# Tuning a minibinder against guanylate kinase

Our target was guanylate kinase from Bacillales: MGKIIVLFGPSAAGKSEIQKNLSAMNFPKIITATTRQPREYEKDGVHYHFLDRKTFETYMEQQMFVEWTEYNNEWYGTLKSSVEEIIRGNSAGHIIMDLRGVQSLKEQFTNIVSVYIGANIESITRRLHDRNSPESEMNWRLNKALTDELSPSYQAHADYVIWNNDDTNIKDTLNKIYEIL

We started from this minibinder: RRLRKLEVSVAYLDLGGERYILVQVRVRFEEGGKLVEDVFVFLSKNPSFRPLAEELAKLAKNGSLSEEALRVYEVFRDKYLPQFLAELEKAAR

In silico complex, binder last:
Amino acid sequence: MGKIIVLFGPSAAGKSEIQKNLSAMNFPKIITATTRQPREYEKDGVHYHFLDRKTFETYMEQQMFVEWTEYNNEWYGTLKSSVEEIIRGNSAGHIIMDLRGVQSLKEQFTNIVSVYIGANIESITRRLHDRNSPESEMNWRLNKALTDELSPSYQAHADYVIWNNDDTNIKDTLNKIYEIL
Amino acid sequence: RRLRKLEVSVAYLDLGGERYILVQVRVRFEEGGKLVEDVFVFLSKNPSFRPLAEELAKLAKNGSLSEEALRVYEVFRDKYLPQFLAELEKAAR
Repeated sequence: MGKIIVLFGPSAAGKSEIQKNLSAMNFPKIITATTRQPREYEKDGVHYHFLDRKTFETYMEQQMFVEWTEYNNEWYGTLKSSVEEIIRGNSAGHIIMDLRGVQSLKEQFTNIVSVYIGANIESITRRLHDRNSPESEMNWRLNKALTDELSPSYQAHADYVIWNNDDTNIKDTLNKIYEIL
Repeated sequence: RRLRKLEVSVAYLDLGGERYILVQVRVRFEEGGKLVEDVFVFLSKNPSFRPLAEELAKLAKNGSLSEEALRVYEVFRDKYLPQFLAELEKAAR
């Protein structure tokens, strides 16, 4: 039975880099469905499941999403079938979700391993700045981290807690993830 | 009212050739028989925040939970926090 590694935690903690390394080791990424148009370099079934709005609405009505959300006037959702495909196999799938998504996955499926990736405020600040985030957005994300995403109650939803600060060797972070697989 | 905790961290960060101040605040105090906790962080490259940030850091370093420390925090809160919260609200949109 396949395993699902769900990564969650504050912005700029390193979740995407971990995901890239897992994909490079041929562990499948659970592909998000979206109503957004593909960019020139994007391919259906690789970067996203690109759906029109009518199809997405039909899937909402039929309860086909683990969870969905709206961002920049587009919809994003994780299909139950994408999760089920991994669980029926013998590999480890990976996905990034917010806390609501972590809870939804664990309520609906077995063999879900939640991994919290954290970073201290100074590390998050530097990484947000390196992304060219505006100061107001940095402040919003920093306060969301300080008051919610870095709290013990938020971390309590994790099967594993991993800290990925600026002085953390990324290989040590990755080795901890590989041990969970 | 009674101050129960005052923790302030001030860091100066050089990001992209500009000097930023990063301030973290955690305050607990009694108000109307209930504990109130204020927790926030702000990041700014505006130098006008420096005297305020240094005053807050001195209050925390002295470790005093006095009525005077609470009054200084309340002046900071009343003067600056509404502006900061308004900026956060705009960014969330």

Every structure and outcome you will meet here was computed with a structural model, so treat them as plausible predictions that no measurement has verified.

## 1. Binder Ser44

Given tyrosine in place of Ser44, our first candidate was expected to fall far short of the starting design in binding the target. The serine, on strand 3, only grazed the target's Glu135. With tyrosine, the complex could not be modelled reliably, perhaps because the ring had no room.

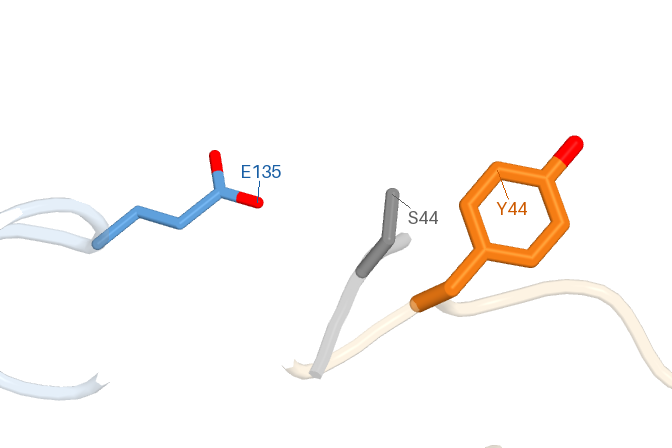
Tyrosine (orange) in place of the binder's Ser44 (gray), with the target's Glu135 in blue. Dashes in these pictures mark polar contacts in a single prediction; only those that persist from model to model count as bonds in the text.

## 2. Binder Ala92

With phenylalanine in place of Ala92, predicted binding remained comparable. Both side chains, at this spot on helix 2, rested against the target's Trp140. You might hope for more from two aromatic rings, but a methyl group apparently sufficed, and the starting design remained the incumbent.

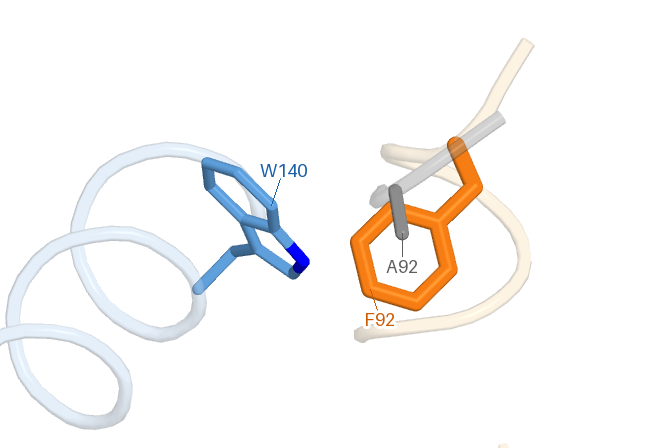
Phenylalanine in place of Ala92, with the target's Trp140.

## 3. Binder Gln24

As a result of valine in place of Gln24, much predicted affinity was lost. Glutamine had reached from strand 2 to the target's Ile121, whereas valine met the target's Leu146 instead. A hydrophobic contact alone was evidently insufficient, and glutamine's length or polar tip may have mattered. Glutamine stayed.

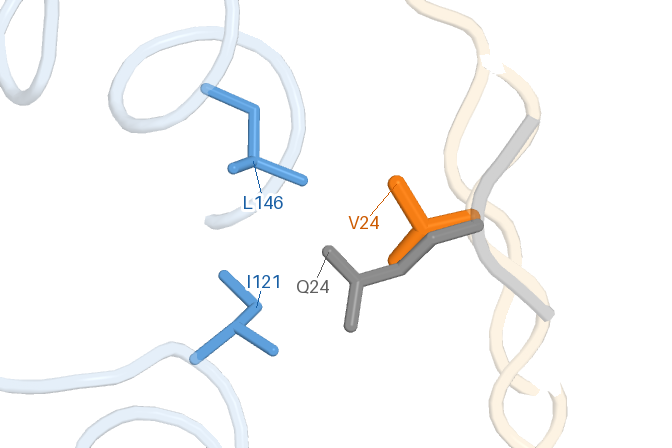
Valine in place of Gln24, with the target's Ile121 and Leu146.

## 4. Binder Phe84

In the candidate with methionine in place of Phe84, the binder's modelled hold was essentially unchanged. The ring, on helix 2, had lain against the target's Asn139 and Asn143, while methionine only brushed Asn143. Those ring contacts seemed dispensable with another large, nonpolar residue present, but the incumbent stood.

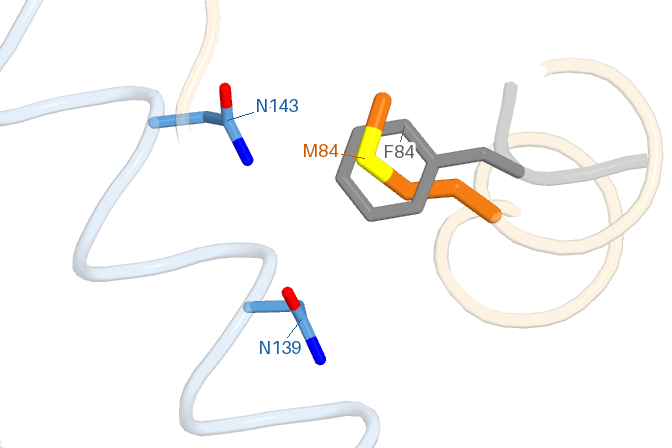
Methionine in place of Phe84, with the target's Asn139 and Asn143.

## 5. Binder Phe84

Now, glutamate in place of Phe84: the prediction was worse binding. Glutamate made no lasting contact with the target. Along the same helix, the binder's Leu88 lost the target's Asn139, and the target's Ser136 traded the binder's Ala91 for its Glu87. A charge in this nonpolar position may have shifted helix 2, and the mutation was dropped.

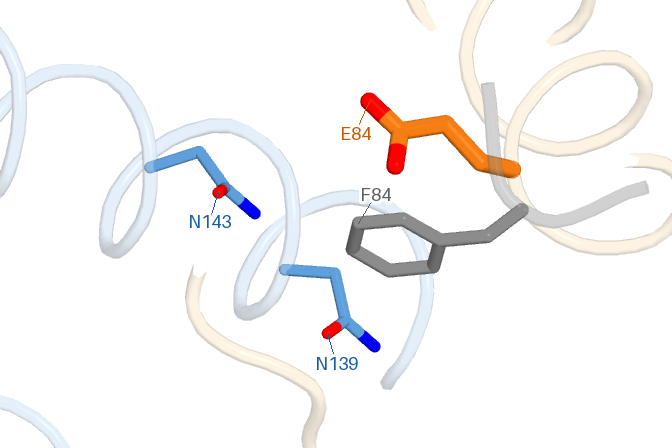
Glutamate in place of Phe84, with the target's Asn139 and Asn143.

## 6. Binder Leu15

Given methionine in place of Leu15, the candidate was expected to surpass the incumbent in binding the target. Leucine, on strand 1, had touched the target's Arg126 and His129. Methionine kept both and added Thr125, plausibly because a longer, unbranched chain could settle along that helix. Remember that even polar residues offer carbon surfaces for packing. This became the incumbent.

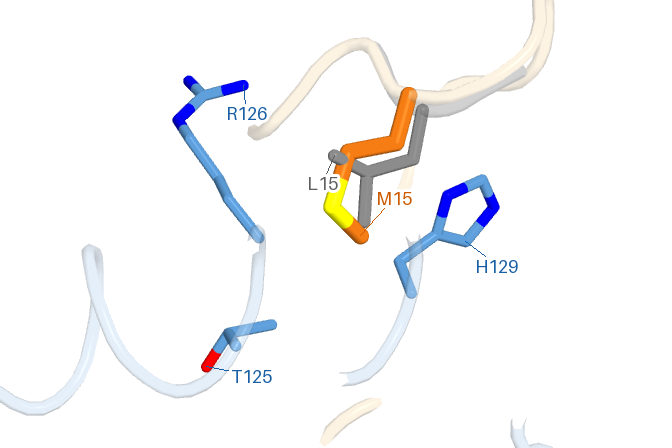
Methionine in place of Leu15, with the target's Thr125, Arg126 and His129.

## 7. Binder Gly16

With lysine in place of Gly16, predicted binding deteriorated. The loop glycine had hardly reached the target's His129, and lysine leaned against it. The binder's Glu18 also gained a hydrogen bond to that histidine, and its Tyr20 met the target's Met138. These added contacts did not explain the loss; perhaps the loop needed glycine's backbone freedom. Glycine stayed.

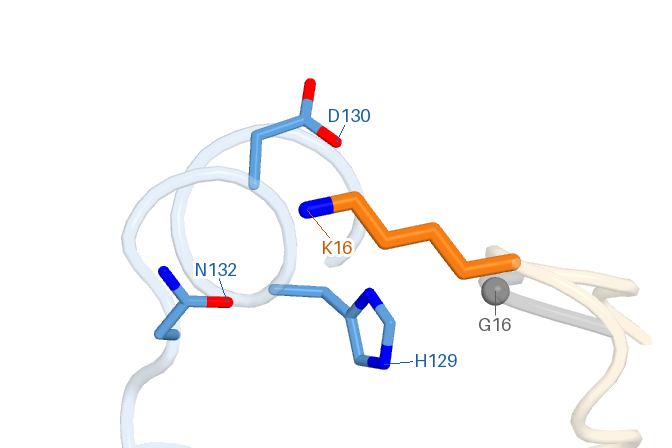
Lysine in place of Gly16, with the target's His129, Asp130 and Asn132.

## 8. Binder Phe84

As a result of alanine in place of Phe84, predicted affinity was lost. Alanine kept neither of the ring's contacts, with the target's Asn139 and Asn143, and the binder's Ala92 came away from the target's Trp140. Recall that methionine had been tolerated: bulk seemed to matter alongside nonpolar character. The incumbent stood.

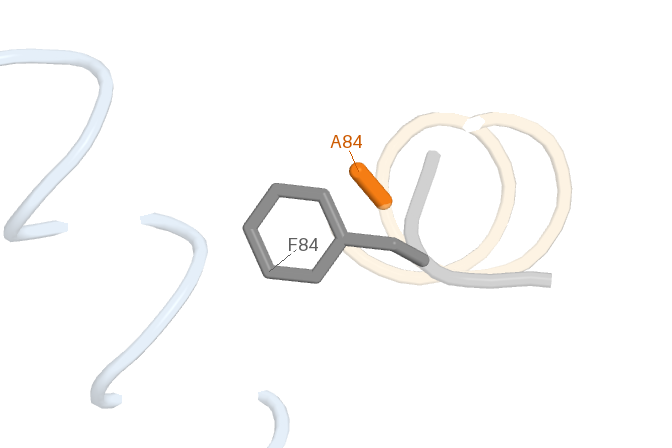
Alanine in place of Phe84, with the previous binder laid onto the new pose.

## 9. Binder Leu13

In the candidate with phenylalanine in place of Leu13, the modelled hold was far weaker. Leucine, on strand 1, had nestled against the target's Glu122 and Thr125, but with phenylalanine no dependable binding arrangement emerged. A rigid ring may have been too large for that space, and leucine was retained.

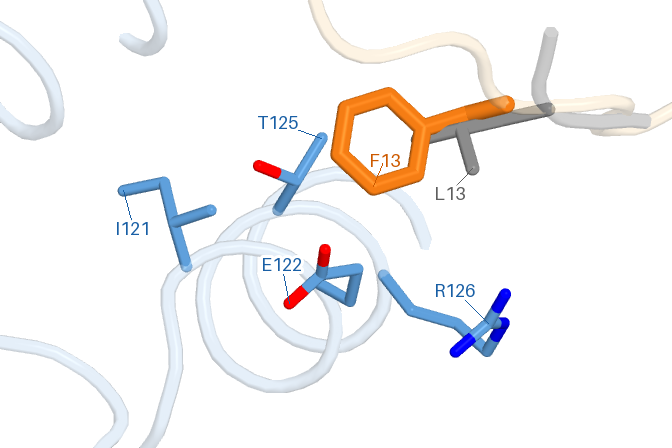
Phenylalanine in place of Leu13, with the target's Ile121, Glu122, Thr125 and Arg126.

## 10. Binder Phe42

Now, tyrosine in place of Phe42: the prediction was no real difference in binding. Either ring, on strand 3, only skimmed the target's Asn139. The added hydroxyl apparently found no useful partner across the interface, and it was not carried forward.

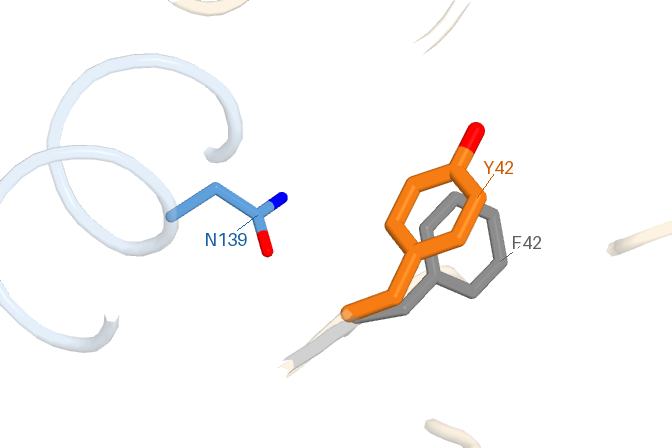
Tyrosine in place of Phe42, with the target's Asn139.

## 11. Binder Ser44

Given tyrosine in place of Ser44, this time on the binder carrying Met15, the candidate was expected to bind far less well than the incumbent. Serine's glancing contact with the target's Glu135 again gave way to an uncertain complex. Notice that its binder neighbours, Leu43 and Lys45, made backbone hydrogen bonds to the target's Asn139 and Glu135, respectively. A bulky ring might have disturbed that close approach. Serine stayed.

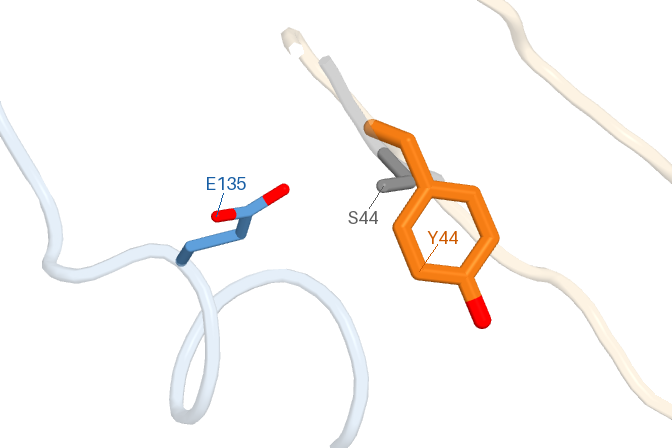
Tyrosine in place of Ser44, with the target's Glu135.

## 12. Binder Tyr80

With methionine in place of Tyr80, predicted binding improved. Neither side chain, on helix 2, touched the target consistently. Farther along, however, the binder's Glu87 gained a hydrogen bond to the target's Asn139, while also coming near the like charge of the target's Glu135. The benefit was presumably indirect, perhaps a resettling of the helix that outweighed the repulsion. This candidate, carrying Met15 and Met80, became the incumbent.

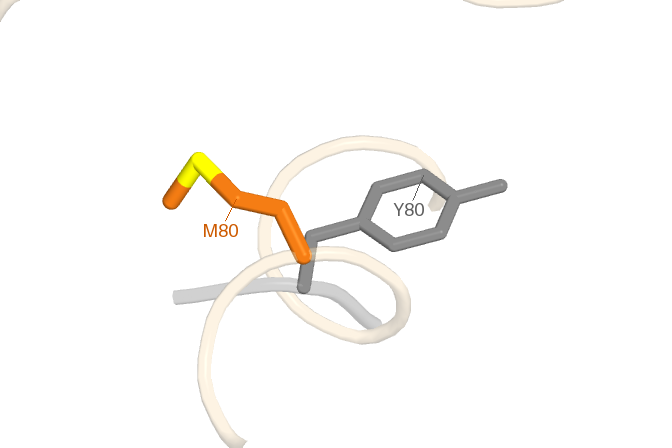
Methionine in place of the binder's Tyr80.

## 13. Binder Pro82

With arginine in place of Pro82, predicted affinity was neither appreciably gained nor lost. Neither residue engaged the target, but contacts shifted elsewhere on helix 2. The binder's Gln83 gained a hydrogen bond to the target's Glu135, while its Phe84 left the target's Asn143. Its Glu87 also lost contact with the target's Ser136 and the hydrogen bond to Asn139. These changes may have cancelled out, and proline stayed.

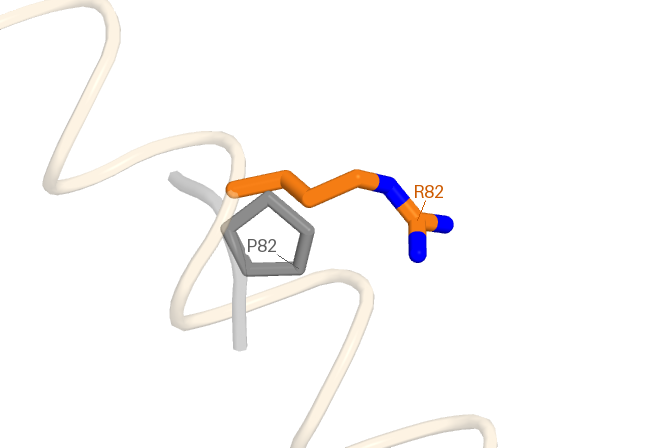
Arginine in place of the binder's Pro82.

## 14. Binder Gln83

In the candidate with leucine in place of Gln83, the modelled hold was weaker. Glutamine, on helix 2, had lightly touched the target's Glu135. Leucine made no persistent contact, and the binder's Leu88 lost the target's Asn139. A polar side chain probably suited this acidic neighbourhood better, and glutamine was retained.

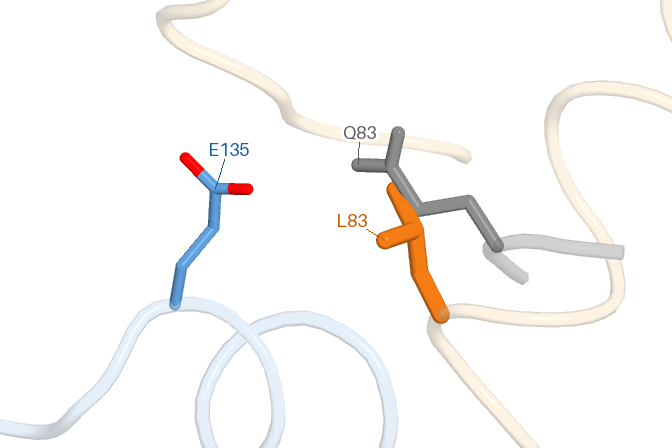
Leucine in place of Gln83, with the target's Glu135.

## 15. Binder Phe84

Now, valine in place of Phe84: the prediction was worse binding. The incumbent's ring lay against the target's Asn143, whereas valine merely grazed Asn139. The binder's Glu87 lost its hydrogen bond to that same Asn139, and its Leu88 lost its packing there. Glu87 did escape the target's Glu135, and the binder's Val39 gained the target's Thr147, but this did not compensate. Short, branched valine probably supported the helix poorly. Phenylalanine stayed.

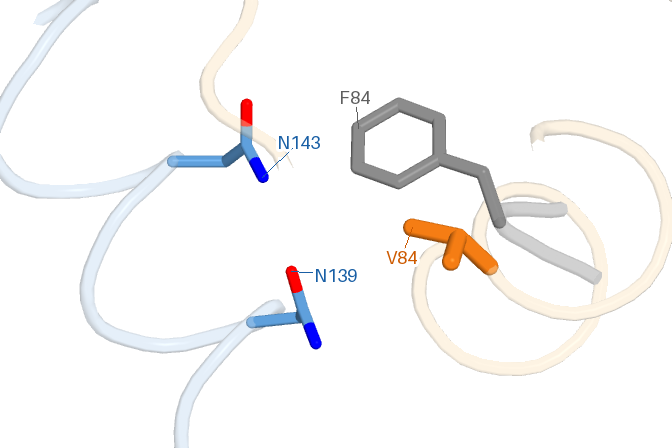
Valine in place of Phe84, with the target's Asn139 and Asn143.

## What this target wants from a binder

The best design carried methionine in place of both Leu15 and Tyr80. It was predicted to bind better than the starting design, through a confidently modelled interface.

Here is its sequence: RRLRKLEVSVAYLDMGGERYILVQVRVRFEEGGKLVEDVFVFLSKNPSFRPLAEELAKLAKNGSLSEEALRVYEVFRDKMLPQFLAELEKAAR

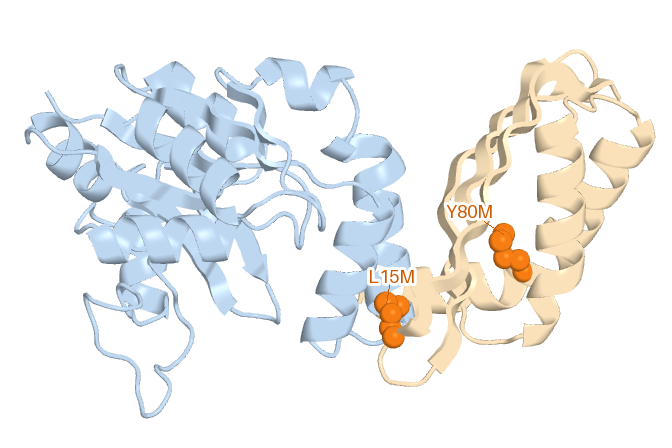
The whole final complex, with the target in pale blue, the binder in pale orange and the side chains that differ from the start as orange spheres.

So what should you take away? The predictions favored a largely nonpolar sheet laid against the target's helices. The binder's Val39, Val41 and Leu43 covered the target's Met138, Leu142 and Leu146, while the backbone at binder positions 41, 43 and 45 hydrogen-bonded to the target's Asn143, Asn139 and Glu135. The binder's Tyr20 met the target's His129, and its Leu22 met Ile121 and Glu122. None of these binder positions was varied, so their roles rested on modelled contacts alone.

Where alternatives were tried around the sheet, the predictions favored flexible methionine at binder position 15, spanning the target's Thr125, Arg126 and His129. They also preferred leucine to phenylalanine at 13, glycine to lysine at 16, glutamine to valine at 24, and serine to tyrosine at 44.

On helix 2, where the binder's Leu88, Ala91 and Ala92 gathered around the target's Trp140, they favored methionine at 80, polar glutamine at 83, and a large nonpolar residue at 84, with alanine, valine and glutamate best avoided there. Above all, they argued against the bulky rings tried at 13 and 44, and against trading the glutamine at 24 for valine.